Student: The target is galactose oxidase from Alteromonadaceae, possibly just one domain of it, and the binder is a minibinder of 86 residues.
Target sequence: MFNSKEQINCSKQVANAWRESHVCNWNKSGAVITYMGNVTGWRDAVRHPQDYCPGCLAFTANGEIWETIGGNDQHGANAWRLISSDVGGDA
Starting binder sequence: NPPPITDQELEELLERYYKYGVEEMEKRGFPPEDASFLKDRIYDALFRLSQKAPEFTAADVDKALKDAVERFLKNGAKGKYRFPNQ

Predicted complex (target, then binder):
């Protein structure tokens, strides 16, 4: 299930606020992971889509947005898909 | 009581427990690629600690990371973080 544009924007704001409230490398590196508008974790890079239900979002410090796609809630997602990049790509 | 953990202390503990975990994985015959799952468990332990309180000490981190690494070594890459919620 894909997140709507509005859900992605809301989650992005939540992820940015989370980074500002935390110390160490979390506020300027890696990916903040959200689900249904809530921060659920942090990673140095997106990986292991099977550890997430479909519809999780990851917001990287360099402006990429990833979404888990495929699979189901019981077995996890099939893949992380890049759905947006601020680096060199967007108009 | 004790002061909040510093960034330097946190980095040292993360490095220490990651190295410890990888060394133990090698001794126990884990596939080398499972190190990325160990890393995930370490980050999740720190994340859960941060969700419980706005500040935490080096002792809090030490315990959380130790427990996470030992749990990974007993259970392997099959964790309960497939659906991170609450």

Tutor: Keep in mind that every structure and every binding outcome we discuss is computed, not measured, and any of them could be mistaken.

Student: The first round has one mutation, R82V, in the loop near the binder's C-terminus. What happens to binding of the target when the binder carries it?

Tutor: The old Arg82 hydrogen-bonds to the backbone of target Gln50 and His75 and lies against Asp51 and His75. Binding probably stays level, so the working design is still the starting one. Val82 instead pairs backbone to backbone with target Tyr52 and Cys53, and touches Cys53, Asp73 and Gln74. Those contacts may make up for the lost arginine ones.

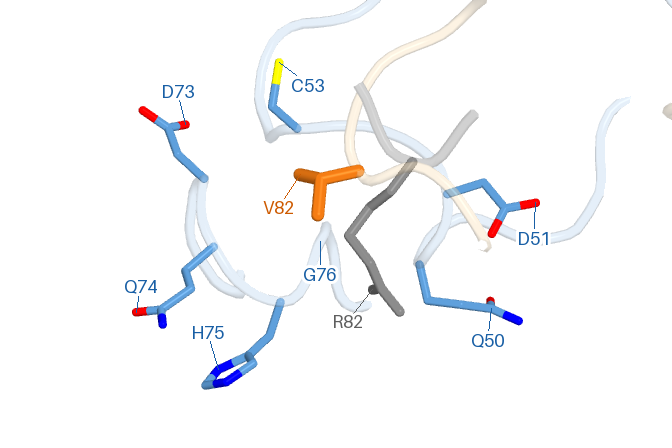
R82V in close-up, old side chain gray, new one orange and target residues blue, including Gln50, Asp51, Cys53 and His75. These views use one predicted model apiece and draw its polar contacts as dashes; the text follows the consensus of the predictions, so the two can differ.

Student: The next round pairs S36N with D44E, both on the binder's second helix. Predict the consequence for target engagement.

Tutor: Ser36 hydrogen-bonds to target His48, and binder Asp44 forms a salt bridge with target Arg43. Probably weaker engagement, so neither mutation is kept. Asn36 now leans on target Arg47 and loses the His48 bond, while Glu44 keeps its salt bridge. The lost hydrogen bond is the visible difference, but the two mutations aren't separated.

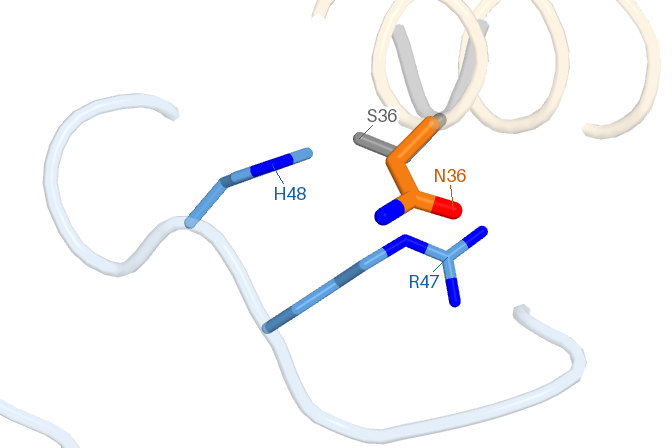
S36N in close-up, with target Arg47 and His48.

Student: Now R41K, L46E and F83Y together. Is it true that they would leave binding to the target unaffected?

Tutor: In the working design, Arg41 only grazes target Asp51, Leu46 sits against Trp26, and Phe83, in the C-terminal loop, sits against Tyr52. No, binding would probably drop, and the working design stands. Lys41 has no lasting contact, Glu46 still touches Trp26, and Tyr83 leaves Tyr52 for a light brush with Asp51. Glu46 also puts a charge beside an aromatic ring, which may be unfavorable, but any of the three could be responsible.

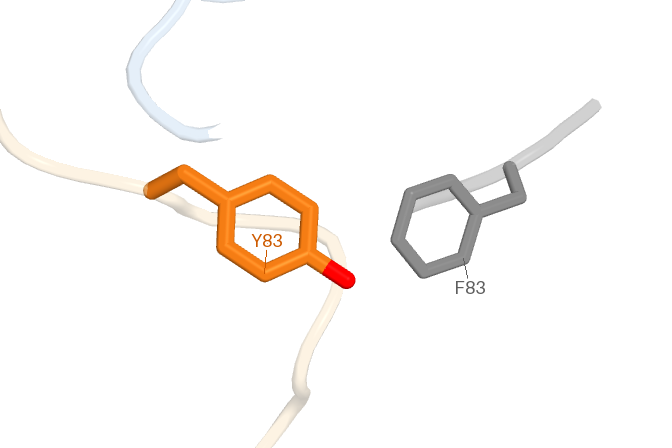
F83Y in close-up, with the old binder laid onto the new pose and no target residue close enough to be drawn.

Student: Claim: the variant with Q51M, F83L and N85F is a better binder than the working design. Agree or disagree?

Tutor: Gln51, on helix 2, just brushes target Trp18, Phe83 rests on Tyr52, and Asn85 has no lasting contact. Agree; it is predicted to bind better, and all three mutations are carried forward. Leu83 keeps Tyr52 and adds backbone-to-backbone hydrogen bonds with target Asp51 and Cys53. Phe85 now touches Cys53, and Met51 still only brushes Trp18. Nearby, binder Tyr81 gains a hydrogen bond to target Arg43. The loop seems to be seated more closely, though no single mutation can claim the gain.

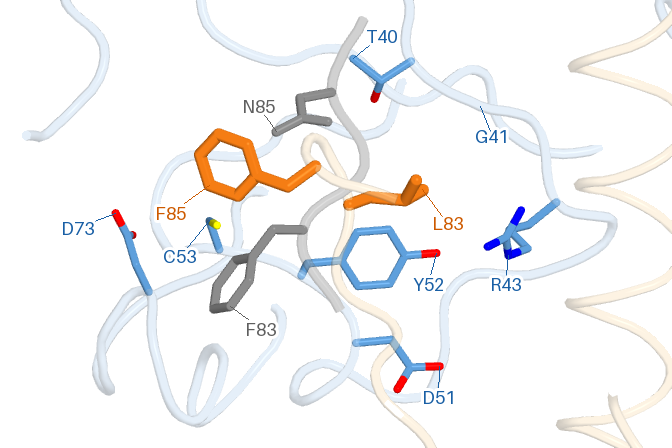
F83L and N85F in close-up, with target residues including Arg43, Asp51, Tyr52 and Cys53.

Student: Next are F47S and S50Q, both on helix 2. What happens to binding when the binder carries them?

Tutor: Phe47 lies against target Trp18, Val39, Thr40 and Gly41, while Ser50 brushes Trp18, His22 and Trp26. Binding probably deteriorates, so both are dropped. Ser47 reaches only Gly41 and Trp42. Gln50 settles more firmly on its neighbors and hydrogen-bonds to Asn27. A small polar serine probably can't replace the phenylalanine's nonpolar contact, and whatever Gln50 adds doesn't rescue the pair.

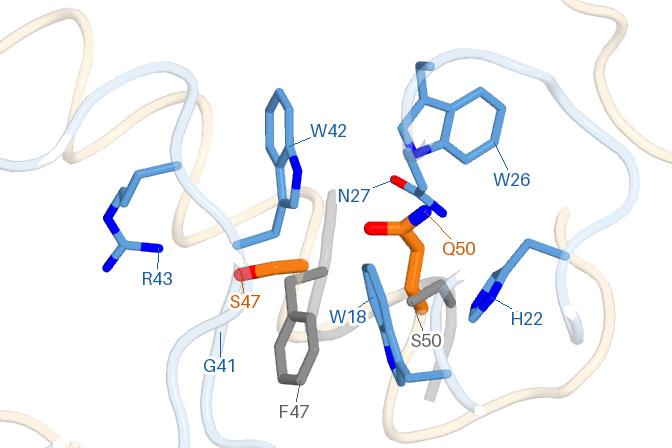
F47S and S50Q in close-up, with target residues including Trp18, His22, Trp26, Asn27 and Gly41.

Student: Predict the consequence of Y43F, F47K and R82K for target engagement.

Tutor: Tyr43, on helix 2, touches target Trp42 and Asp44, and Phe47 has the nonpolar contacts we just met. Arg82 now hydrogen-bonds to the backbone of Gln50, Asp73 and Gln74, and lies along the surrounding loop. Probably much weaker engagement, and the working design is unchanged. The model settles on no reliable placement for this variant, so its new contacts can't be read. A lysine charge where Phe47 met nonpolar surface is one plausible problem, but not an isolated one.

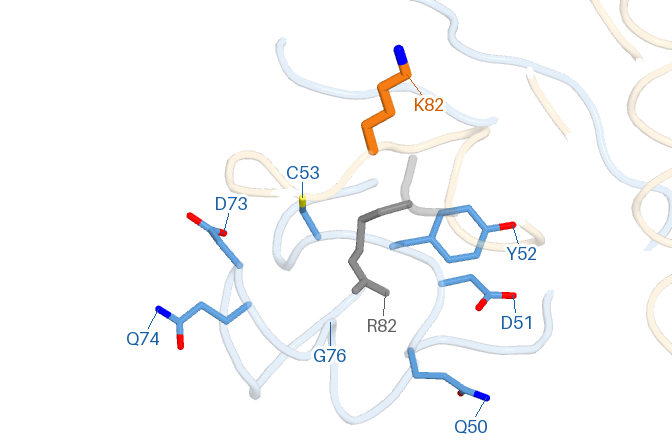
R82K in close-up, with target residues including Gln50, Asp51, Asp73 and Gln74.

Student: This round changes helix 1 as well: D7E, with F37Q and R41W on helix 2. Is it true that binding to the target would be unaffected?

Tutor: Asp7 hydrogen-bonds to target Asn25, both side chain and backbone. Phe37 sits on His48, and Arg41 now forms a salt bridge with Asp51. No, binding would probably drop, and by a lot, so none of these is kept. Glu7 still touches Asn25 but loses the hydrogen bonds, Gln37 gains one to Asp51, and Trp41 finds no stable partner. Losing the positive charge opposite Asp51 may hurt, but the mutations came together.

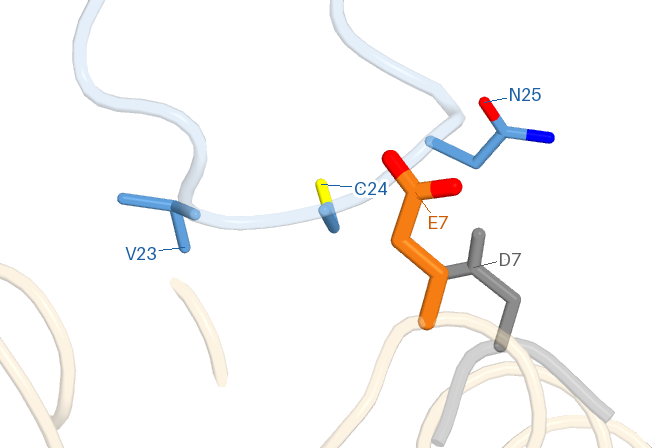
D7E in close-up, with target Val23, Cys24 and Asn25.

Student: Claim: the R82T variant is a better binder than the working design. Agree or disagree?

Tutor: Arg82 still has its backbone hydrogen bonds to target Gln50, Asp73 and Gln74. Disagree; it is predicted to bind worse, and the arginine stays. Thr82 touches Asp51 and pairs backbone to backbone with Tyr52, while the arginine's other contacts disappear. The shorter side chain loses reach, but so did valine in the first round, at no predicted cost. The contacts don't fully explain the difference.

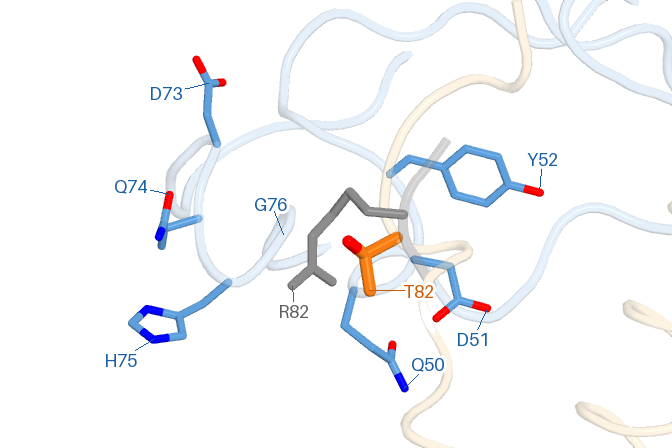
R82T in close-up, with target residues including Gln50, Asp51, Tyr52, Asp73 and His75.

Student: Now Y43D alone. What happens to binding of the target?

Tutor: Tyr43 rests on target Trp42 and Asp44. Binding probably improves, and Y43D joins the working design. Asp43 keeps those neighbors, touches Arg43, forms a salt bridge with Arg47 and hydrogen-bonds to the backbone of target Asp44. It does bring a like charge close to that Asp44. The attraction to the arginines probably outweighs the repulsion.

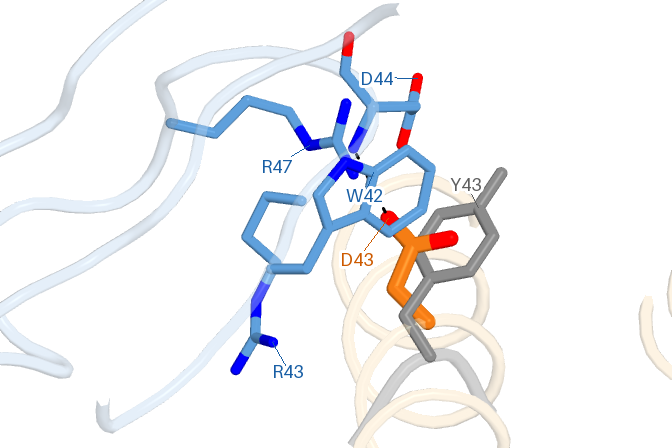
Y43D in close-up, with target Trp42, Arg43, Asp44 and Arg47.

Student: Predict the consequence of K39D and F47T, again on helix 2, for target engagement.

Tutor: Lys39 lies against target Asp44 and Arg47. Phe47 covers Trp18, Val39, Thr40, Gly41 and Trp42. Probably much weaker engagement, so the working design keeps both original residues. Asp39 merely skims Arg47, and Thr47 holds on to Gly41 alone. Thr47 offers much less nonpolar surface, and Asp39 removes a positive charge near target Asp44. Either could contribute, and this round can't divide the blame.

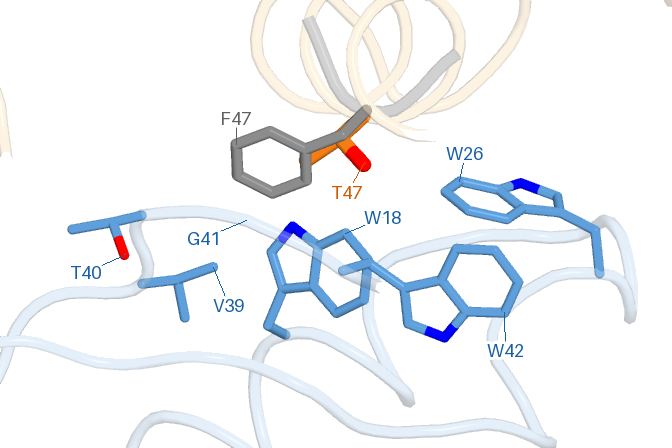
F47T in close-up, with target residues including Trp18, Val39, Thr40, Gly41 and Trp42.

Student: The next three add aromatic rings: K39W, S50F and M51F. Is it true that they would leave binding unaffected?

Tutor: Lys39 touches target Asp44 and Arg47, Ser50 touches His22 and Trp26, and Met51 grazes Trp18. No, binding would probably drop sharply, and none is adopted. Trp39 keeps its neighbors and gains a hydrogen bond to Asp44. Phe50 shifts to Trp18 and His22, and Phe51 just meets Val39. These contacts don't explain so large a loss. The missing lysine charge beside Asp44 may be part of it.

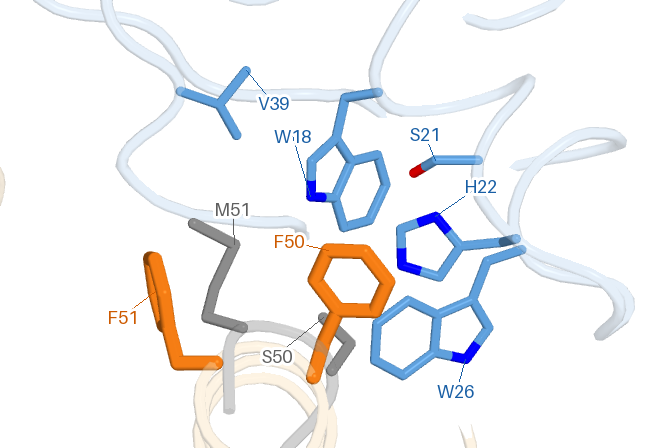
S50F and M51F in close-up, with target residues including Trp18, His22, Trp26 and Val39.

Student: Claim: the variant with K39H, D43Y and L83F is a better binder than the working design. Agree or disagree?

Tutor: Lys39 is as before, Asp43 has its salt bridge to target Arg47, and Leu83 pairs with the backbone of Asp51 and Cys53. Disagree; it is predicted to bind much worse, so all three revert. His39 touches Asp44 and hydrogen-bonds to Arg47, Tyr43 retains only Trp42, and Phe83 loses the pairing with Cys53. The missing negative charge at position 43 is a likely contributor, though not a proven one.

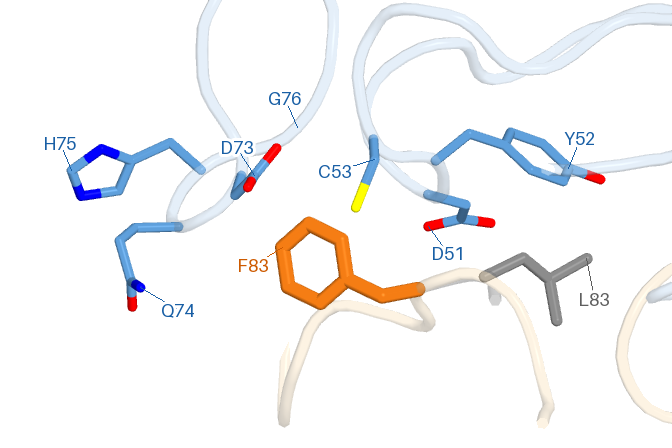
L83F in close-up, with target residues including Asp51, Tyr52, Cys53 and His75.

Student: What happens to binding when the binder carries D43V and R82Q?

Tutor: Asp43 engages target Trp42, Arg43, Asp44 and Arg47, and Arg82 bonds along the target loop backbone. Binding probably deteriorates badly, and the working design stays put. Val43 keeps only Trp42, and Gln82 keeps only Asp51. Uncharged valine can't form the salt bridge to Arg47, which probably matters, but the change at 82 is mixed in.

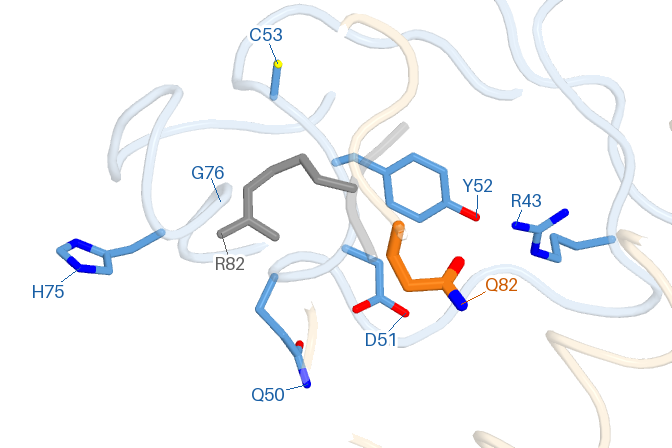
R82Q in close-up, with target residues including Gln50, Asp51, Tyr52, Cys53 and His75.

Student: Predict the consequence of F85L, near the very end of the chain, for target engagement.

Tutor: Phe85 rests on target Cys53. Probably no change in engagement, and the working design keeps its phenylalanine. Leu85 makes no lasting contact with the target, so the aromatic contact seems to add little here.

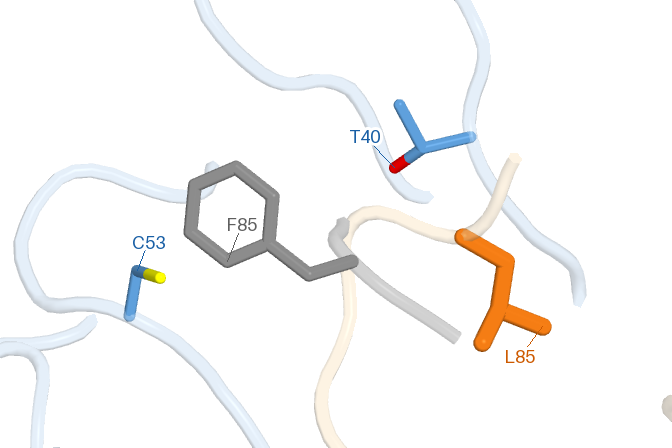
F85L in close-up, with target Thr40 and Cys53.

Student: Then F37T, D44E and R82V together. Is it true that binding to the target would be unaffected?

Tutor: Phe37 sits on target His48, binder Asp44 forms its salt bridge with Arg43, and Arg82 holds the loop backbone. Yes, probably essentially unaffected, so nothing is carried forward. Thr37 only skims His48, Glu44 keeps the salt bridge, and Val82 still touches Tyr52, Cys53, His75 and Gly76. Glu44 retains the negative charge, which may be why it is tolerated, although one change could be masking another.

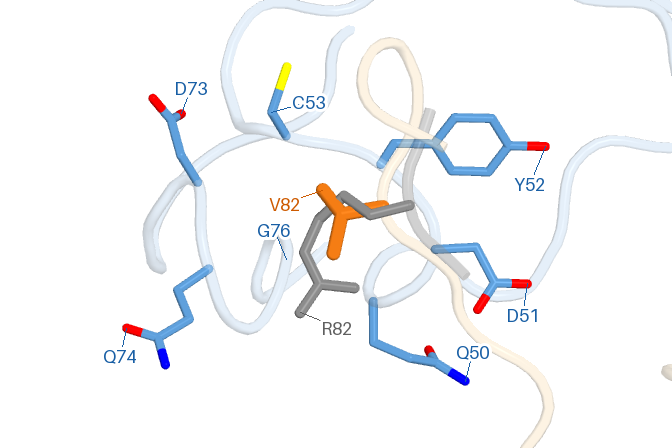
R82V in close-up on the later working design, with target residues including Gln50, Tyr52, Cys53 and Asp73.

Student: Claim: the variant with K78D and Y81F, both in the C-terminal loop, is a better binder than the working design. Agree or disagree?

Tutor: Lys78 has no lasting contact with the target, and Tyr81 hydrogen-bonds to target Arg43. Agree; it is predicted to bind better, and both mutations enter the working design. Asp78 still contacts nothing on the target, while Phe81 gives up the hydrogen bond and rests on Asp51. The contacts don't explain the gain, and the pair isn't separated.

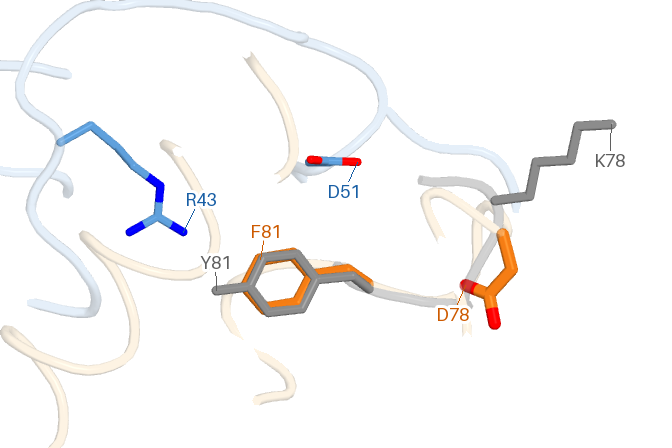
K78D and Y81F in close-up, with target Arg43 and Asp51.

Student: Back to helix 2 with D43Y, D44E and F47V. What happens to binding of the target?

Tutor: Asp43 forms its salt bridge with target Arg47, binder Asp44 pairs with Arg43, and Phe47 covers the surface from Trp18 to Trp42. Binding probably deteriorates by a wide margin, so the working design is unchanged. Tyr43 keeps Trp42 and Asp44, Glu44 keeps Arg43, and Val47 keeps only Gly41. Valine is nonpolar but smaller, so size may matter at 47 as well as polarity. The loss at 43 may also contribute.

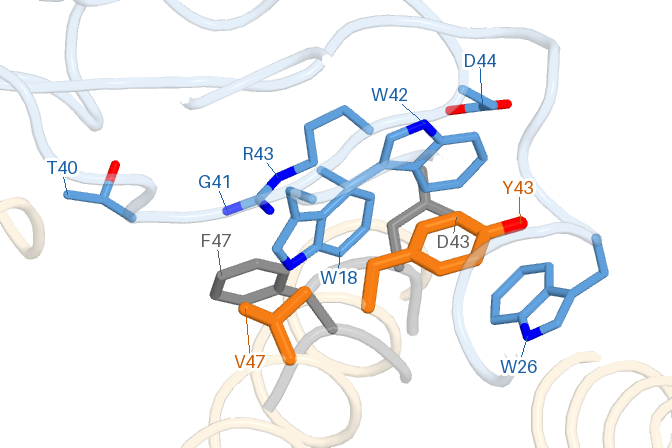
D43Y and F47V in close-up, with target residues including Trp18, Thr40, Gly41, Trp42 and Asp44.

Student: And D40S, R41K and M51G? Predict the consequence for target engagement.

Tutor: Asp40 forms a salt bridge with target Arg47, hydrogen-bonds to His48 and touches Arg43, despite like charges nearby at Asp44 and Asp51. Arg41 pairs with Asp51, and Met51 brushes Trp18. Probably much weaker engagement, so all three are rejected. Ser40 makes only glancing contacts, and Lys41 and Gly51 make no lasting ones. Losing the negative charge at 40 probably matters, but it isn't isolated from the rest.

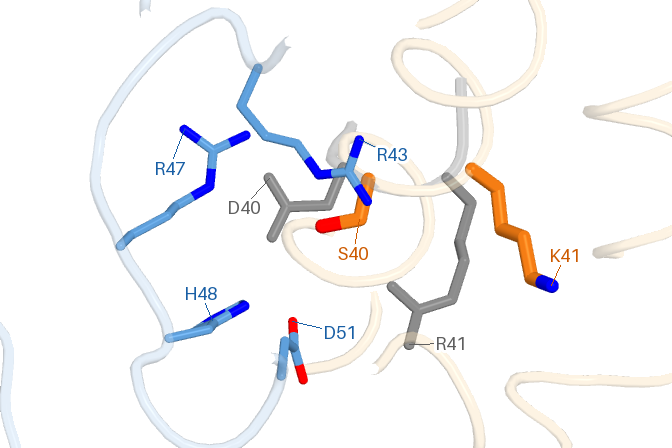
D40S and R41K in close-up, with target Arg43, Arg47, His48 and Asp51.

Student: So which design ends up on top?

Tutor: The one carrying Q51M, F83L, N85F, Y43D, K78D and Y81F. It is predicted to bind far better than the starting design.
Final binder sequence: NPPPITDQELEELLERYYKYGVEEMEKRGFPPEDASFLKDRIDDALFRLSMKAPEFTAADVDKALKDAVERFLKNGADGKFRLPFQ

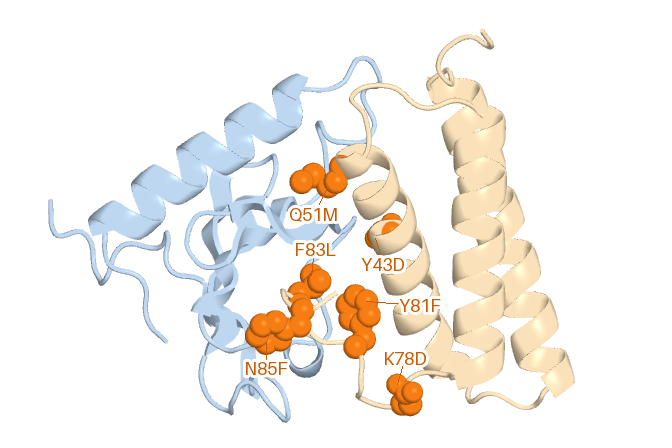
The whole final complex, target pale blue and binder pale orange, with the side chains that differ from the start as orange spheres.

Student: What does this target want from a binder, then?

Tutor: The predictions favor matching charges along helix 2. Aspartate at 43 has the clearest support: it helped on its own, and every round that removed it was predicted to fare much worse. Asp40 faces the same target arginines, Arg43 and Arg47, and is worth keeping. At 44 a negative charge suits Arg43, and glutamate may serve as well as aspartate.

Student: And the positive side chains?

Tutor: Lysine at 39 sits by target Asp44, and arginine at 41 pairs with Asp51. Every replacement tried at either position came in a round with weaker predicted binding, always with other mutations, so that advice is tentative.

Student: Where does the nonpolar contact matter?

Tutor: Mostly at 47, where phenylalanine covers Trp18, Val39, Thr40, Gly41 and Trp42. Serine, threonine, valine and lysine all appeared in rounds with weaker predicted binding, so avoid small or charged residues there, again with some doubt. Leu46 resting on Trp26 also looks worth keeping.

Student: What about the C-terminal loop?

Tutor: Leucine at 83 is favored for its backbone pairing with Asp51 and Cys53, and phenylalanine at 81 is favored too, though each arrived with other mutations. Position 85 tolerates leucine or phenylalanine. At 82, arginine or valine looks acceptable, but threonine alone was predicted to weaken binding. Losing a contact doesn't always carry a predicted cost, so treat each contact as a clue rather than a verdict.